# Mutations in a minibinder directed against a Cse2 protein

The target is a bacterial CRISPR-associated protein of the Cse2 family.

Target sequence: MTELKKVQFFEEGHPASDYILEWWGDLKQNKGNRAELRRCKNLKEIQLASAYQRCYWQLIEHFTQGQQVPSREQMAIIIGLAAHIEENDTKYKDSDSNNEKEYYFAYQMAAPKGKEKNTPPKLSELRFRRLLKIKDREKLFRFLIQVIRLLDKKVNLLDLLSIAYYWGDKAKPNLAYKYYKKANLKLSEGG

Starting binder sequence: SDDEDTEEDERNIARLARLARRVVANPRNTKDVIALFSTALAIVRRGARSAKRRAIRILRRALAGLAGRNDIYSNLIKEDAKVIISLLEERL

All structures here are predictions, and every binding outcome is inferred from them rather than measured.

## Phe37→Thr, Asp80→Lys and Ile84→Met

Following Phe37→Thr, Asp80→Lys and Ile84→Met, the target is predicted to be bound far worse than by the starting binder, which remains the template until a design improves on it. In the template's fourth helix, Asp80 hydrogen-bonds to target Gln47 and Gln53 and forms a salt bridge with Arg72. Binder Ile84 rests against target Leu48, while binder Phe37 only grazes the surface. The mutant cannot be placed reliably. Lysine plausibly repels target Arg72, although its effect is not isolated.

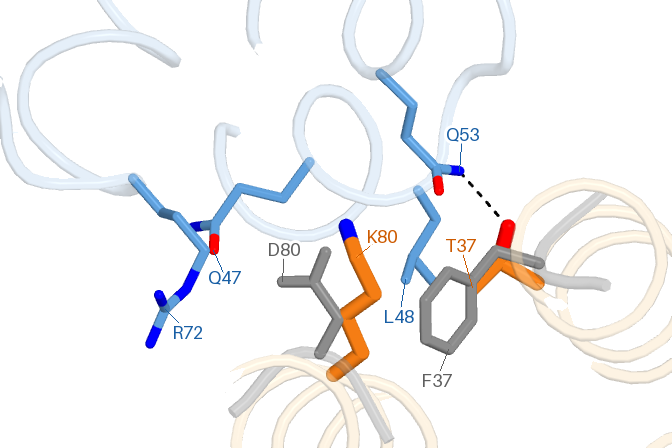
Asp80→Lys and Phe37→Thr near target Gln47, Leu48, Gln53 and Arg72, with old side chains gray, new ones orange and target residues blue. The close-ups each come from a single predicted structure, whose polar contacts are dashed; only those that persist from model to model count as bonds in the text.

## Leu76→Thr

If Leu76→Thr is introduced, the predicted verdict for binding is impairment. Leu76, on the binder's fourth helix, lies against target Tyr56, Trp57 and Arg72. The shorter threonine no longer reaches Tyr56, suggesting a cost in hydrophobic packing in this template.

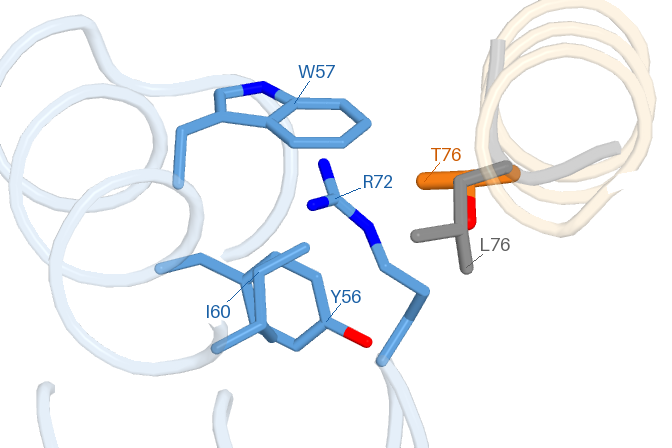
Leu76→Thr beside target Tyr56, Trp57, Ile60 and Arg72.

## Asp80→Leu

Introduced into this binder, Asp80→Leu is a large setback for predicted binding, leaving no dependable model of the complex. Leucine resembles aspartate in shape but can form neither its hydrogen bonds nor its salt bridge. This single mutation suggests that those polar contacts anchor the binder.

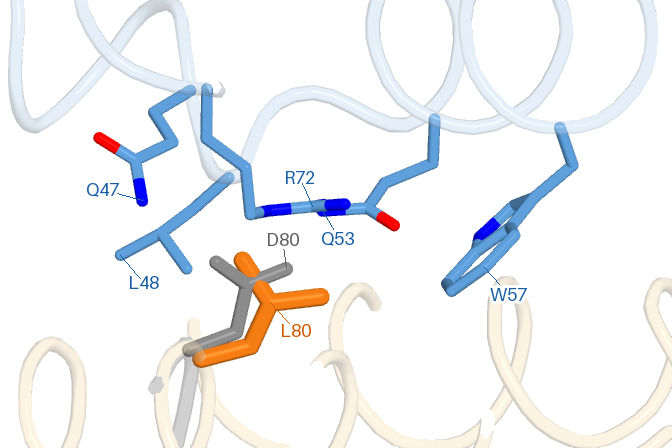
Asp80→Leu, superimposed on the template's pose, with target Gln47, Leu48, Gln53, Trp57 and Arg72.

## Leu76→Glu

The computed verdict on Leu76→Glu is greatly reduced binding, with no clear docking arrangement. Although target Arg72 offers an opposite charge, placing a carboxylate where leucine covered the rings of target Tyr56 and Trp57 is probably too costly.

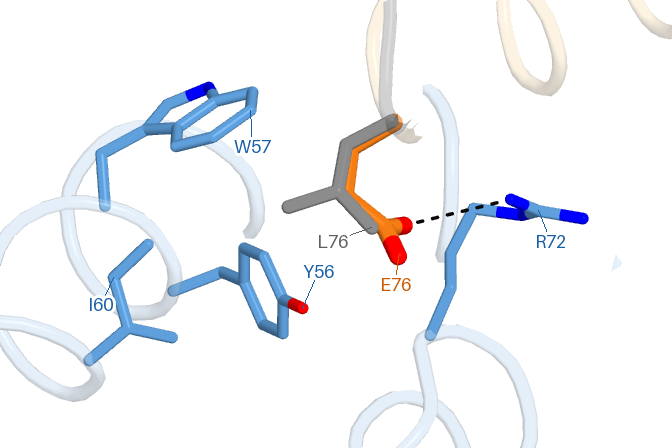
Leu76→Glu beside target Tyr56, Trp57, Ile60 and Arg72.

## Leu87→Phe

As far as predicted binding goes, Leu87→Phe is detrimental. Leu87, late in the binder's fourth helix, touches target Lys44, whereas phenylalanine meets Gln47 and Leu48. The binder shifts, gaining contacts with target Gln58 and Glu61, but its Thr30 and Tyr73 leave target Trp57. The bulkier ring seems to fit only at the expense of packing elsewhere.

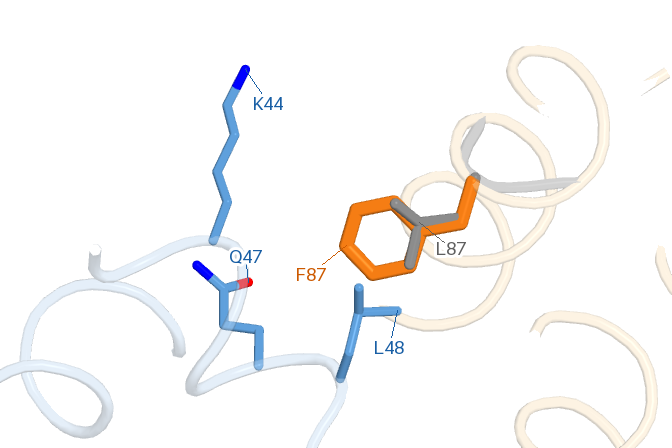
Leu87→Phe, with the template superimposed on the new pose, near target Lys44, Gln47 and Leu48.

## Val33→Ala, Phe37→Trp and Asp80→Ser

Our calculations indicate that Val33→Ala, Phe37→Trp and Asp80→Ser together strongly disfavor complex formation, and no trustworthy pose emerges. The mutations shorten a side chain touching target Trp57, enlarge one near Leu48 and remove the charge facing Arg72. Losing binder Asp80 is a likely cause, but the other two may contribute.

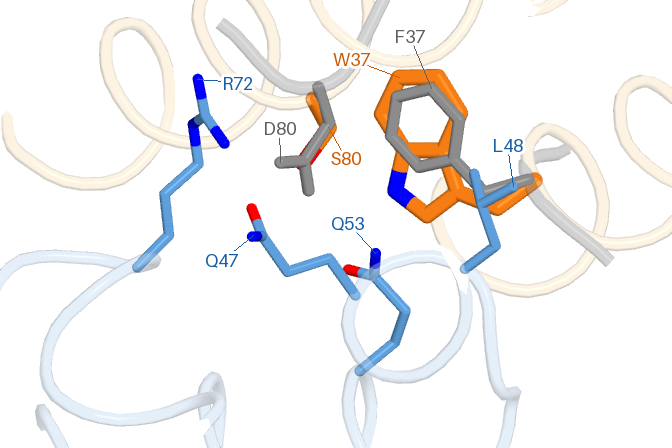
Asp80→Ser and Phe37→Trp near target Gln47, Leu48, Gln53 and Arg72.

## Ile34→Thr

Following Ile34→Thr, the target is expected to be bound better than by the template. Ile34, on the binder's second helix, contacts target Gln53, Arg54 and Trp57; threonine sits against Ser50 and Gln53. A small hydroxyl-bearing side chain may suit these polar neighbors. Elsewhere, binder Leu41 gains contact with target Glu45, although binder Val83 leaves target Leu48 and binder Arg45 nears the like-charged target Arg39. This design becomes the template.

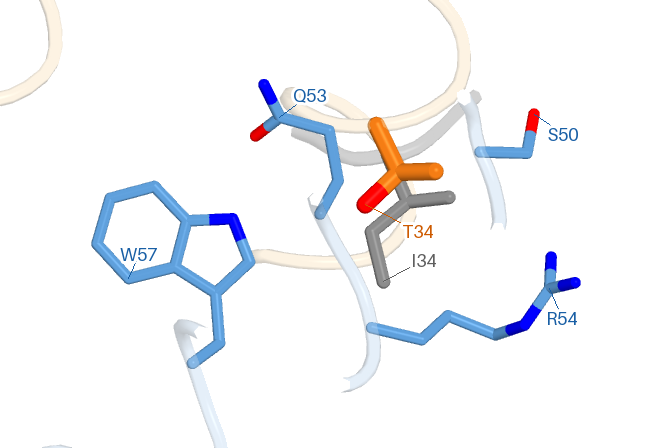
Ile34→Thr among target Ser50, Gln53, Arg54 and Trp57.

## Glu79→Asp

If Glu79→Asp is introduced, binding is predicted to be impaired. Glu79, on the binder's fourth helix, only brushes target Arg72, and aspartate makes no persistent contact. The shorter side chain may weaken a charge attraction, but so faint a contact explains little.

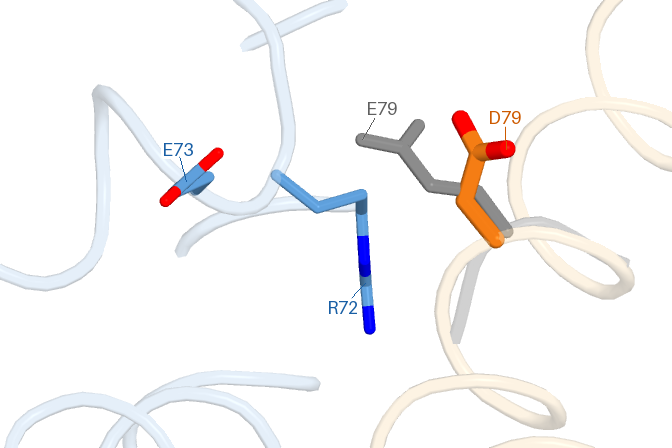
Glu79→Asp near target Arg72 and Glu73.

## Arg28→Lys, Phe37→Ala and Leu76→Thr

Introduced together, Arg28→Lys, Phe37→Ala and Leu76→Thr are an improvement for modelled binding, and all three enter the template. Binder position 28 lies in a loop, without lasting target contact before or after. Binder Phe37 rests on target Leu48 in the outgoing template, whereas alanine meets both Leu48 and Gln53. Binder Thr76 again gives up target Tyr56, and binder Ser86 gains a hydrogen bond to target Lys44.

Removing the phenyl ring may let the second helix settle closer, but no mutation can be credited individually. Leu76→Thr was unfavorable alone, so its cost is presumably outweighed or altered in this setting.

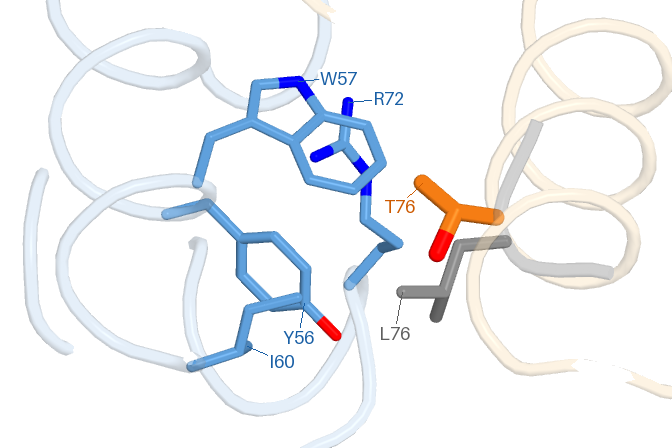
Leu76→Thr with target Tyr56, Trp57, Ile60 and Arg72.

## Leu87→Gln

The predicted verdict on Leu87→Gln is reduced binding. Glutamine still touches target Lys44, but that lysine loses its hydrogen bond with binder Ser86 and its salt bridge with binder Glu90. Leucine may hold the lysine's hydrocarbon stem so that its charged tip meets both partners.

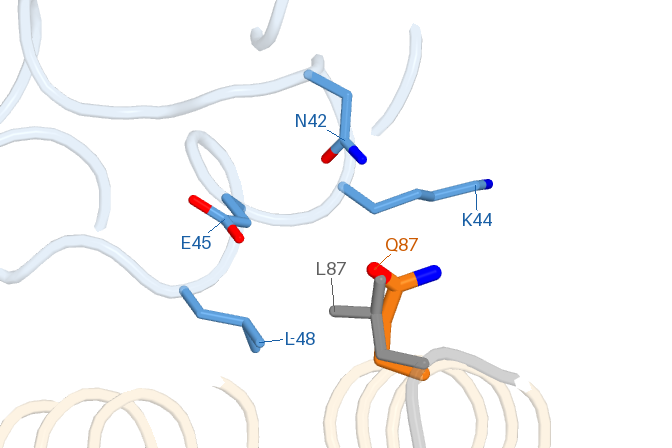
Leu87→Gln near target Asn42, Lys44, Glu45 and Leu48.

## Leu87→Trp

As far as binding the target goes, Leu87→Trp is computed to be highly detrimental. Tryptophan extends beyond target Lys44 to Glu45 and Leu48. However, binder Ala37 loses target Leu48 and Gln53, and binder Leu41 loses target Glu45. As with phenylalanine, extra bulk here appears to disturb the second helix despite adding local contacts.

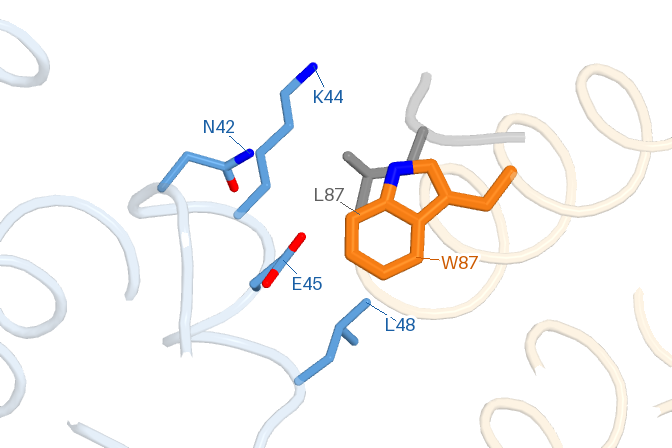
Leu87→Trp near target Asn42, Lys44, Glu45 and Leu48.

## Arg45→Lys, Asp80→Tyr and Ile84→Leu

Our calculations indicate that Arg45→Lys, Asp80→Tyr and Ile84→Leu strongly disfavor complex formation, leaving the binder's placement uncertain. Binder Arg45 pairs with target Glu45 and binder Ile84 lies on target Leu48, and both are replaced conservatively. Suspicion therefore falls on the large, uncharged tyrosine, consistent with every other design lacking Asp80, though the effects are not separated.

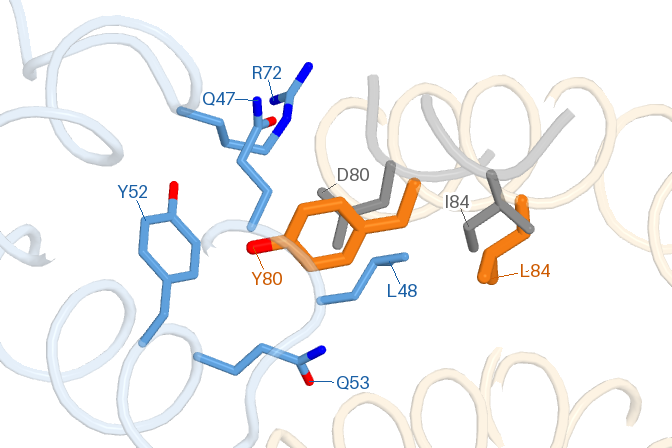
Asp80→Tyr and Ile84→Leu near target Gln47, Leu48, Tyr52, Gln53 and Arg72.

## Ile72→Phe

Following Ile72→Phe, the target is predicted to be bound better than by the template. Ile72, early in the binder's fourth helix, touches only target Val69, while phenylalanine also reaches Tyr56 and Ile60. The ring probably covers this hydrophobic patch more fully, including the tyrosine that binder position 76 no longer touches. Binder Thr34 also gains a hydrogen bond to target Trp57. The mutation is carried forward.

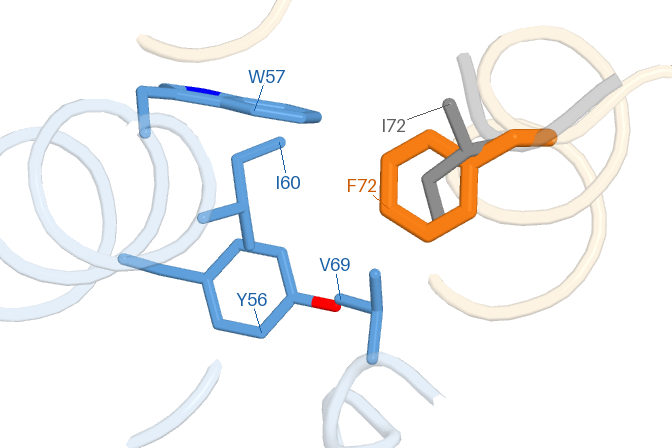
Ile72→Phe beside target Tyr56, Trp57, Ile60 and Val69.

## Thr76→Ser

If Thr76→Ser is introduced, essentially no change in binding is expected, and the template keeps threonine. Lacking threonine's methyl group, serine only skims target Trp57 and Arg72, and the hydrogen bond from binder Thr34 to target Trp57 disappears. Close packing at position 76 seems dispensable here, perhaps because binder Phe72 covers the adjacent surface.

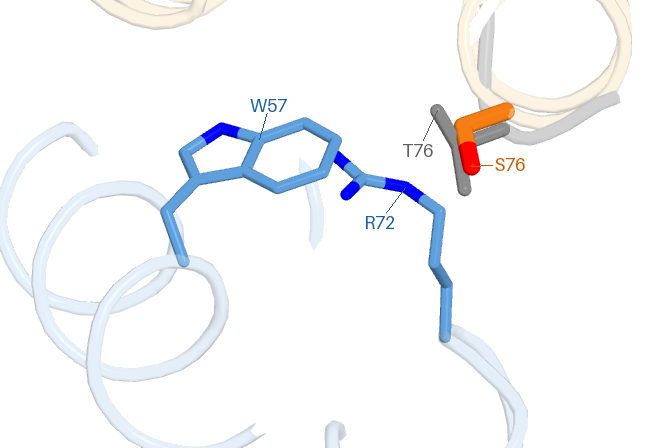
Thr76→Ser beside target Trp57 and Arg72.

## Val33→Met

Introduced into this binder, Val33→Met is roughly neutral for predicted binding and is not retained. Either side chain reaches from the second helix to target Trp57, suggesting some latitude in size. Binder Thr34 loses its hydrogen bond to that tryptophan, and binder Val83 its contact with target Leu48, without evident net cost.

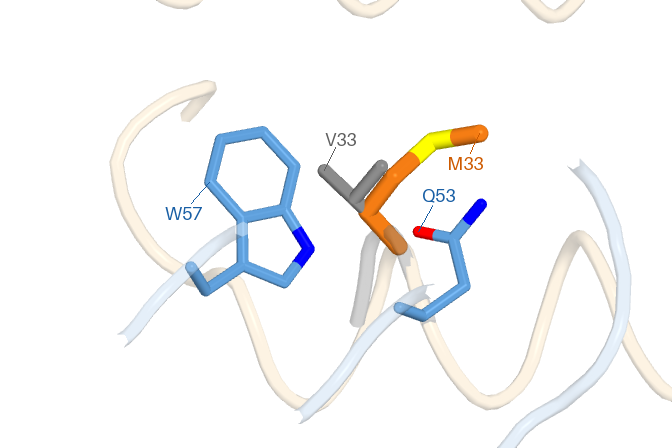
Val33→Met beside target Gln53 and Trp57.

## The resulting design

The best design carries Arg28→Lys, Ile34→Thr, Phe37→Ala, Ile72→Phe and Leu76→Thr. It is predicted to bind far better than the starting binder, and its interface is modelled with confidence.

Final sequence: SDDEDTEEDERNIARLARLARRVVANPKNTKDVTALASTALAIVRRGARSAKRRAIRILRRALAGLAGRNDFYSNTIKEDAKVIISLLEERL

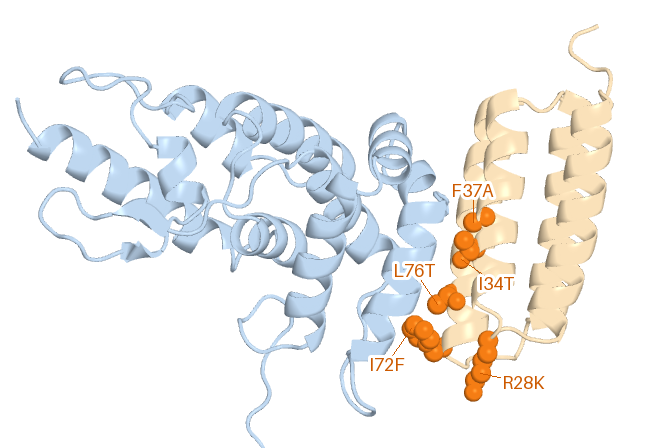
The whole final complex, with the target pale blue, the binder pale orange and side chains that differ from the start as orange spheres.

The predictions favor a binder whose second and fourth helices surround a polar anchor with hydrophobic packing. That anchor is Asp80, facing target Gln47, Gln53 and Arg72. Binder Thr30, Val33 and Tyr73 cover target Trp57, while binder Leu41, Val83 and Ile84 cover target Leu48, although most of these are not tested individually. Phenylalanine is favored at binder position 72, against target Tyr56, Ile60 and Val69, and small, polar threonine at position 34. Alanine at 37 is supported only in combination. In the final setting, position 76 accepts threonine or serine, and position 33 valine or methionine.

The predictions also favor keeping binder Glu79, and Leu87 beside target Lys44, where binder Ser86 and Glu90 supply polar partners. They argue against replacing Asp80, placing glutamate at 76, or putting glutamine or a large aromatic ring at 87.